An aspartate on a surface loop is the most distinctive residue of this site on the bacterial very short patch repair endonuclease. It sits near a stretch of hydrophobic side chains that leads into a helix.

Target sequence: MTDVVSSEKRSQMMSGIRSKNTGPEMIVRRELHARGFRYRLHAKELPGKPDLVFPRYRCVVMVHGCFWHGHDCHLFKLPGTRVDFWLAKINRNRQRDIEVREALQAQSWRVLEVWECDLRASKKFGYIPLVDRIENWICAEGT

Starting nanobody (VHH): QVQLQESGGGLVQAGGSLRLSCAASGNGASSNLMGWYRQAPGKEREFVAAILLDGDSYYADSVKGRFTISRDNAKNTVYLQMNSLKPEDTAVYYCASKVGRYWGQGTQVTVSS

Structure prediction before any mutation:
Amino acid sequence: MTDVVSSEKRSQMMSGIRSKNTGPEMIVRRELHARGFRYRLHAKELPGKPDLVFPRYRCVVMVHGCFWHGHDCHLFKLPGTRVDFWLAKINRNRQRDIEVREALQAQSWRVLEVWECDLRASKKFGYIPLVDRIENWICAEGT
Amino acid sequence: QVQLQESGGGLVQAGGSLRLSCAASGNGASSNLMGWYRQAPGKEREFVAAILLDGDSYYADSVKGRFTISRDNAKNTVYLQMNSLKPEDTAVYYCASKVGRYWGQGTQVTVSS
């Protein structure tokens, strides 16, 4: 199906809504807190300033927009102009993501990436399946 | 691991045409974004064209109207039809998949005048 959404809406979809404290992210955080998890947000002292840091479990959760971080999923579309510019930025971001993950792992942090498409898929279920997966991952010992 | 195999390169006269193919194989070979890049001697690799699983396609300004990207999803294969070739199109052409995560070994295209 040809994309018929407005230019403004398409731009938001393609930008991979980068934001802290988004509605979906807030709901996931609230559910985790209600389940007893305590976390720090955007810890500046750690590589990549991870979105959620769980010191008790020595792990972090990174929330990635699918466009900005180059996730090859159904949400990924390129803007109609400046394609080489956007691909270069996305590839640089992907390389940075690799470096951040390696730096965190070198400091014995476990790293979970949660993608925008995971959030959207879980929305119709009140995000419960996603929160369950995150909880299970956090509580799993380095397996 | 995804393996990408390019074919179809060669020597052609200016104004001629070539058709490149890139077949993806291996675990996870299916990809939403597939595309082509090129690198001329002494230059940085540059974007040429890309195509999504649904057929939406993208082109660098330098090739618009001359090159056409297409794909056969059943074969996990992407094609680049290159028409009205110019000496400036001379380069090694690389196939890429999964938003540039996997790359082929490249196929040489040489356009003489």

The structures and the changes in binding described here were all predicted, and none was measured. Numbering runs sequentially along each chain, without an antibody scheme.

At the start, the nanobody's CDR1 and CDR3 met at that aspartate, Asp72. CDR2 lay against the target's Lys77, Leu78 and Val83, and framework Phe47 rested on the helix. Each variant was compared with the parent sequence, meaning the best design up to that point.

Carrying tyrosine in place of Asn32, in CDR1, the nanobody was predicted to bind far worse than the parent sequence. The asparagine had packed against the target's Asp72 and hydrogen-bonded to the backbone of Cys73 and Phe76. The variant had no reliable pose, so losing those bonds was only a possible explanation.

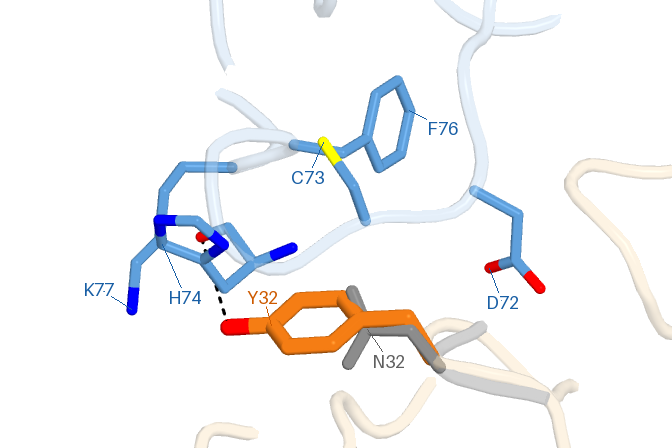
Tyrosine (orange) in place of Asn32 (gray), with the target's Asp72, Cys73, His74, Phe76 and Lys77 in blue. In every panel, a dashed line is a polar contact in that particular model; the discussion ignores those that don't recur across predictions.

Once arginine was in place of Tyr58, in CDR2, predicted affinity was about unchanged. Like tyrosine, arginine lay against the target's Leu78 and Val83 and hydrogen-bonded to the Leu78 backbone, and it also reached the Pro79 backbone. However, the nanobody's Asp54 and Asp56 lost their salt bridges to Lys77, so gains and losses may have cancelled.

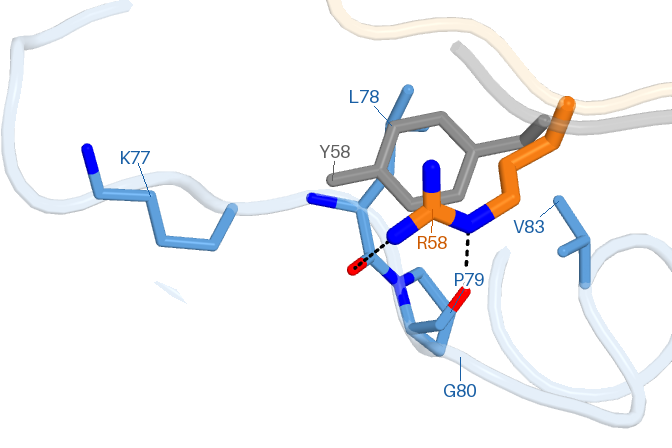
Arginine in place of Tyr58, beside target residues Lys77, Leu78, Pro79 and Val83.

Relative to the parent sequence, glycine in place of Ser31 was expected to bind worse. This CDR1 serine had hydrogen-bonded to the target's Asp72, which glycine only grazed. The salt bridge from the nanobody's Lys98 to Asp72 also disappeared, suggesting that the serine helped organize the polar contacts around the carboxylate.

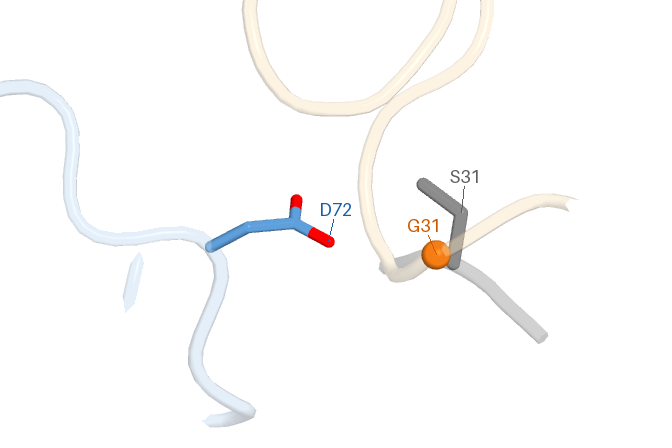
Glycine in place of Ser31, near the target's Asp72.

With phenylalanine in place of Leu33, the modelled complex was more stable. This CDR1 residue kept its backbone hydrogen bond to the target's Asp72, while its side chain traded contact with Leu78 for Leu87 on the helix. The larger ring probably bridged the gap to that hydrophobic surface better. The swap was carried forward.

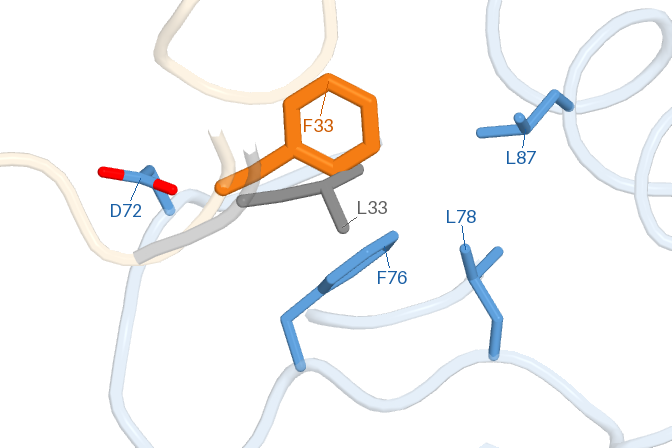
Phenylalanine in place of Leu33, with target residues Asp72, Phe76, Leu78 and Leu87.

Arginine in place of Tyr58, now alongside Phe33, amounted to a predicted upgrade to binding. In this parent, tyrosine had packed on the target's Leu78 and Val83 without a hydrogen bond. Arginine preserved the packing and bonded to the Pro79 backbone, and the nanobody's Phe33 and Leu52 both gained contact with Leu78.

The salt bridges to the target's Lys77 were lost again, but this time arginine supplied a bond where tyrosine had none, which may have tipped the balance. Arg58 joined the parent sequence.

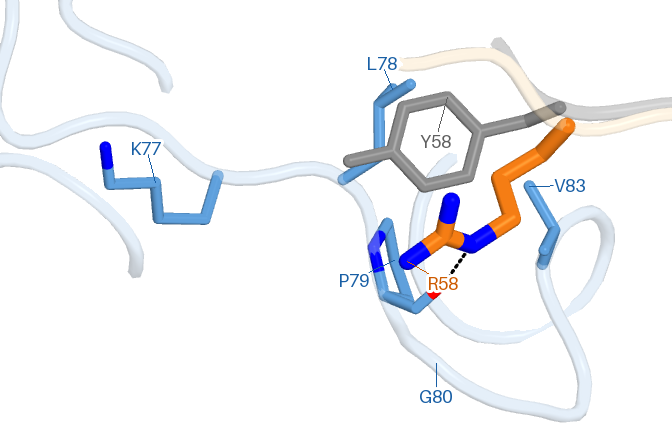
Arginine in place of Tyr58 in the Phe33 background, beside target residues Lys77, Leu78, Pro79 and Val83.

Carrying isoleucine in place of Arg58, the nanobody was computed to bind far worse. No dependable pose emerged. Isoleucine might seem a natural partner for the target's Leu78 and Val83, but it is short and branched, and its side chain cannot replace arginine's hydrogen bond to the Pro79 backbone.

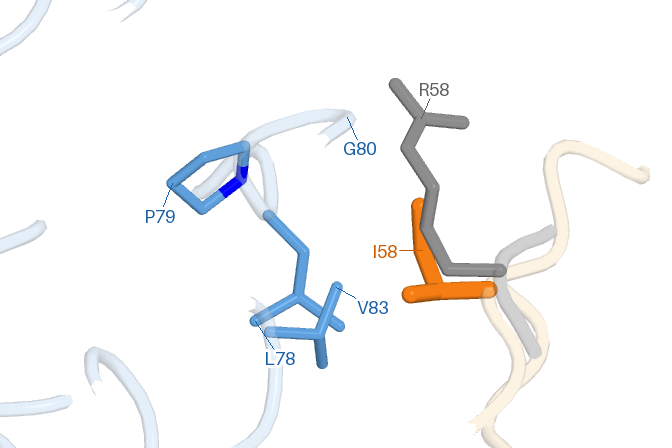
Isoleucine in place of Arg58, with target residues Leu78, Pro79, Gly80 and Val83.

Once tyrosine was in place of Asn32 in this newer parent, expected affinity stayed about the same. The backbone bond to the target's Asp72 survived, and the ring lay against Asp72, Cys73 and His74, giving up the hydrogen bond to Cys73. Here asparagine had already lost its bond to the Phe76 backbone, perhaps making it cheaper to replace than before. Asn32 stayed for the time being.

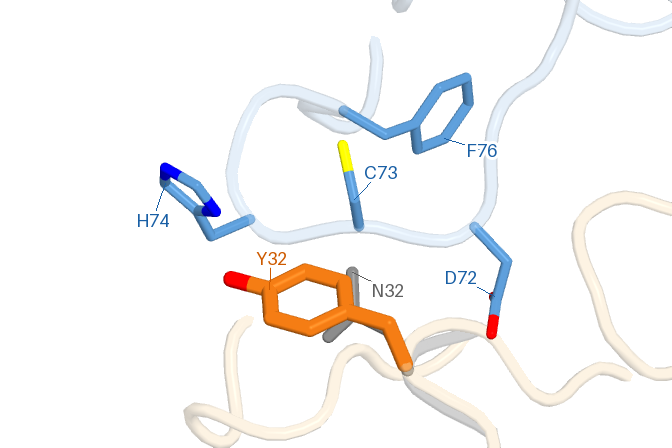
Tyrosine in place of Asn32, with target residues Asp72, Cys73, His74 and Phe76.

Relative to the parent sequence, leucine in place of Arg58 was predicted to bind far worse. As with isoleucine, the nanobody could not be placed with confidence. Since leucine branches farther from the backbone, the shared problem was more likely short reach or the lack of a polar tip, given that arginine and tyrosine are both longer and can donate hydrogen bonds.

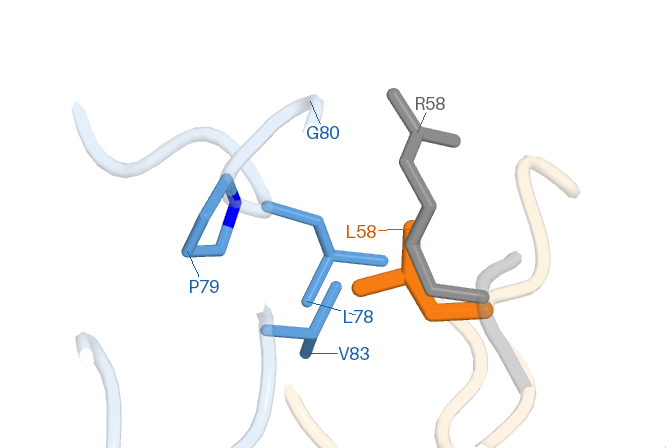
Leucine in place of Arg58, laid onto the earlier design's pose near target residues Leu78, Pro79 and Val83.

With serine in place of Val99, in CDR3, the computed complex was much less stable. Valine had nestled against the target's Gly70, Asp72 and Phe76 while its backbone hydrogen-bonded to Arg94. Serine retained that bond and the Gly70 contact but lost the rest. A small hydroxyl side chain presumably left this partly hydrophobic niche underfilled.

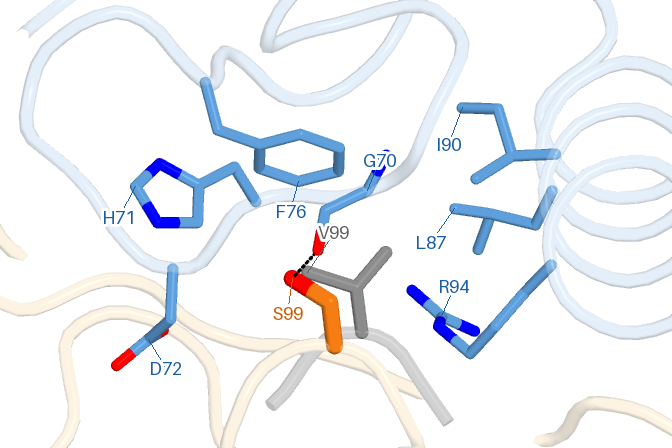
Serine in place of Val99, with target residues including Gly70, Asp72, Phe76 and Arg94.

Aspartate in place of Ser31 came out as a predicted downgrade to binding. The serine made only marginal contact with the target's Asp72 in this parent, but the swap put a negative charge close to that carboxylate. Repulsion was the likely cost, and as with glycine, the nanobody's Lys98 lost its salt bridge to Asp72.

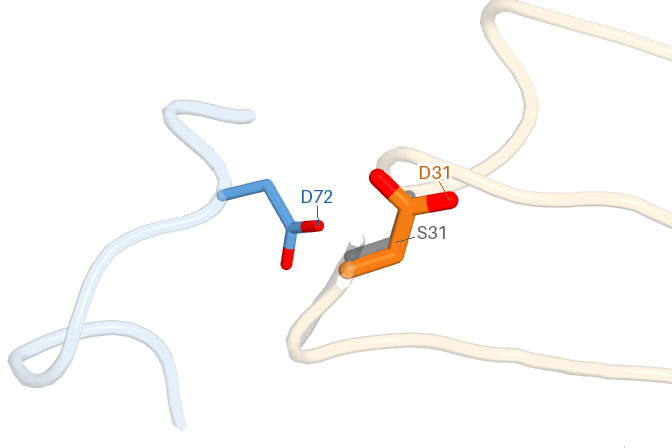
Aspartate in place of Ser31, near the target's Asp72.

Carrying tyrosine in place of Phe33, the nanobody was expected to bind worse than the parent sequence. Both rings touched the target's Leu78 and Leu87, and the backbone bond to Asp72 remained, so the contacts did not explain the drop. One possibility is that the added hydroxyl was poorly accommodated between the leucines.

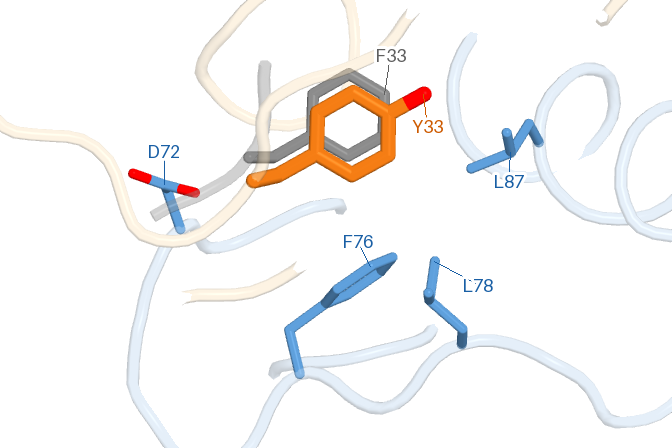
Tyrosine in place of Phe33, with target residues Asp72, Phe76, Leu78 and Leu87.

Once methionine was in place of Val99, predicted affinity was lower. Methionine kept the target's Gly70 and Phe76 as neighbors, held the backbone bond to Arg94 and packed against that arginine too, but it lost touch with Asp72. The loss was milder than with serine, suggesting that hydrophobicity helped but that valine's compact shape also mattered.

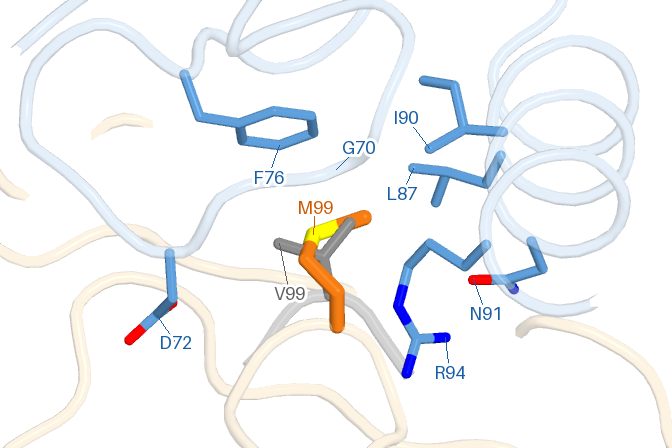
Methionine in place of Val99, with target residues including Gly70, Asp72, Phe76 and Arg94.

Relative to the parent sequence, methionine in place of Phe33 was modelled as binding worse. It preserved the contacts with the target's Asp72, Leu78 and Leu87 and even added Phe76, so no missing contact accounted for the result. A flexible chain may pay more to settle here than a rigid, flat ring does.

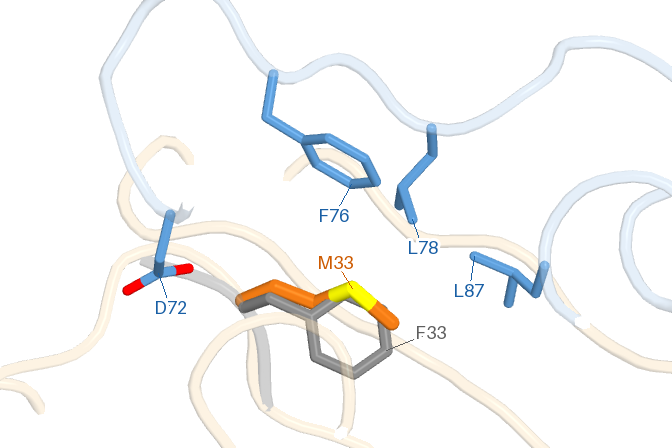
Methionine in place of Phe33, with target residues Asp72, Phe76, Leu78 and Leu87.

With glutamate in place of Val99, the predicted complex was far less stable. There was no trustworthy pose to inspect. The target's Arg94 might have offered a salt bridge, but in valine's spot a carboxylate would also face Asp72 and the Phe76 ring, plausibly suffering both repulsion and poor solvation.

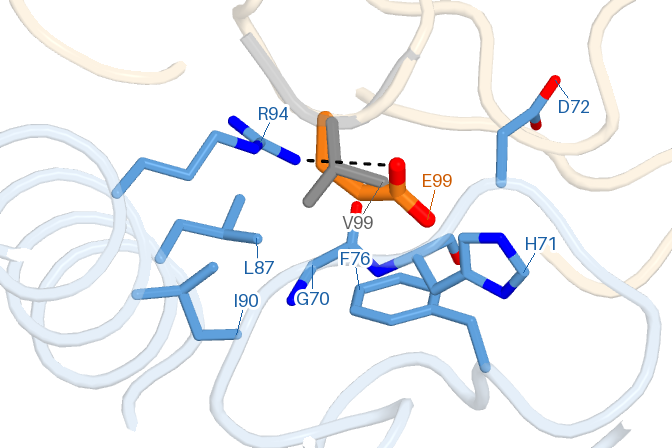
Glutamate in place of Val99, with target residues including Gly70, Asp72, Phe76 and Arg94.

Tyrosine in place of Asn32, methionine in place of Leu52, leucine in place of Gly100 and leucine in place of Arg101 together made a predicted upgrade to binding. Tyr32 again lay along the target's Asp72, Cys73 and His74. In CDR2, Met52 kept contact with the target's Leu78 and exchanged Lys77 for Phe76.

In CDR3, Leu100 only brushed the target's helix, much as glycine had. The nanobody's Arg101 had placed a positive charge near the target's Arg94, whereas Leu101 packed against it. Relief of that repulsion may have helped, but no single swap could be credited, and Tyr32 alone had been roughly neutral on this parent. All four were carried forward.

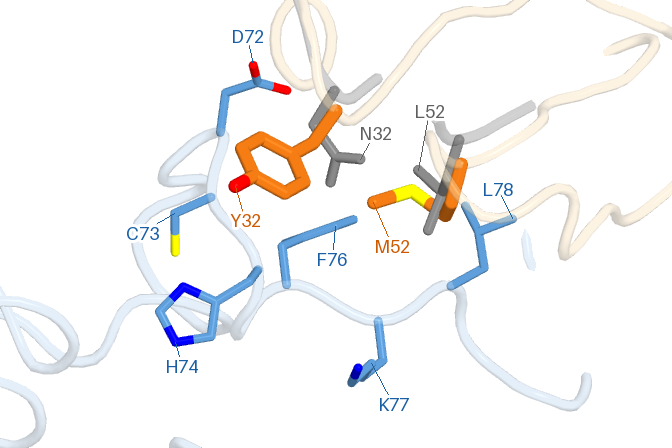
Tyrosine in place of Asn32 and methionine in place of Leu52, along the target loop that includes Asp72, His74, Phe76 and Leu78.

Carrying phenylalanine in place of Tyr32, the nanobody was predicted to bind much like the parent sequence. The ring still covered the target's Asp72, Cys73 and His74, with the backbone bond to Asp72 intact. The hydroxyl apparently contributed little, and Tyr32 was retained.

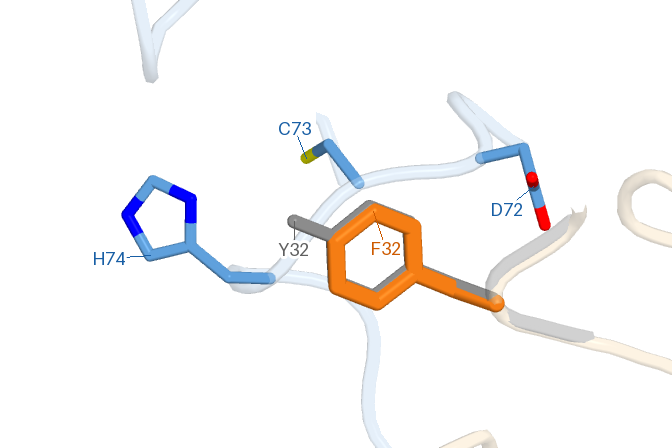
Phenylalanine in place of Tyr32, with target residues Asp72, Cys73 and His74.

Once asparagine was in place of Phe33, computed affinity was far lower. The variant yielded no convincing pose. A short polar amide would be a poor substitute for a ring spanning the target's Leu78 and Leu87, consistent with the milder losses seen for tyrosine and methionine.

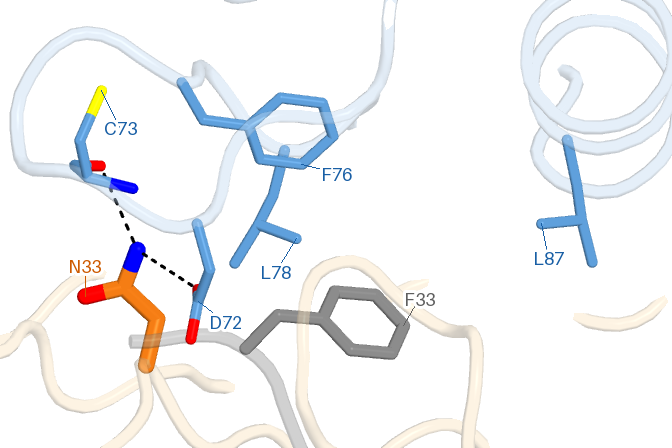
Asparagine in place of Phe33, with target residues including Asp72, Leu78 and Leu87.

Relative to the parent sequence, tyrosine in place of Leu100 was expected to bind worse. Leucine had only skimmed the target's Leu87, Asn91 and Arg94, while tyrosine packed against Leu87 and Asn91. The closer contact did not explain the loss, though fitting a bulky ring against the helix may have strained CDR3.

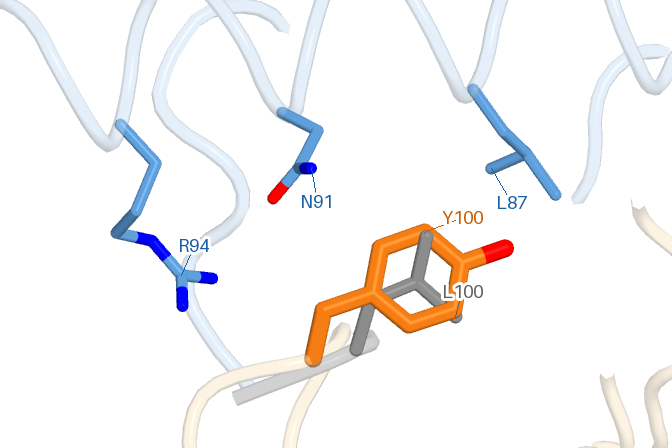
Tyrosine in place of Leu100, with target residues Leu87, Asn91 and Arg94.

The best design overall carried Tyr32, Phe33, Met52, Arg58, Leu100 and Leu101. It was predicted to bind far better than the starting nanobody, with a confidently modelled interface.

Final sequence: QVQLQESGGGLVQAGGSLRLSCAASGNGASSYFMGWYRQAPGKEREFVAAIMLDGDSRYADSVKGRFTISRDNAKNTVYLQMNSLKPEDTAVYYCASKVLLYWGQGTQVTVSS

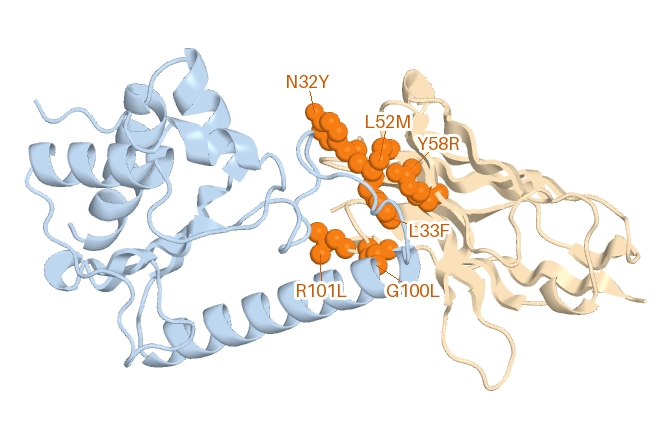
The whole final complex, with the target in pale blue, the nanobody in pale orange and the side chains that differ from the start as orange spheres.

Around the target's Asp72, the predictions favored backbone hydrogen bonds from nanobody positions 32 and 33, a salt bridge from Lys98, and serine at 31 over glycine or aspartate. Either tyrosine or phenylalanine served at 32, though tyrosine was tolerated only after Phe33 and Arg58 were present.

On the target's hydrophobic surface, they favored phenylalanine at nanobody position 33 to span Leu78 and Leu87, and compact valine at 99 against Gly70, Asp72 and Phe76, with its backbone bonded to Arg94. Position 58 did best with arginine, which could lie along Leu78 and Val83 and still reach the Pro79 backbone. The nanobody's Phe47 also rested on the helix but was never varied, and Met52, Leu100 and Leu101 were favored as part of a group.

The choices to avoid, by these predictions, were negative charge near the target's Asp72, polar or flexible side chains at nanobody positions 33 and 99, short aliphatic ones at 58, and a bulky ring at 100.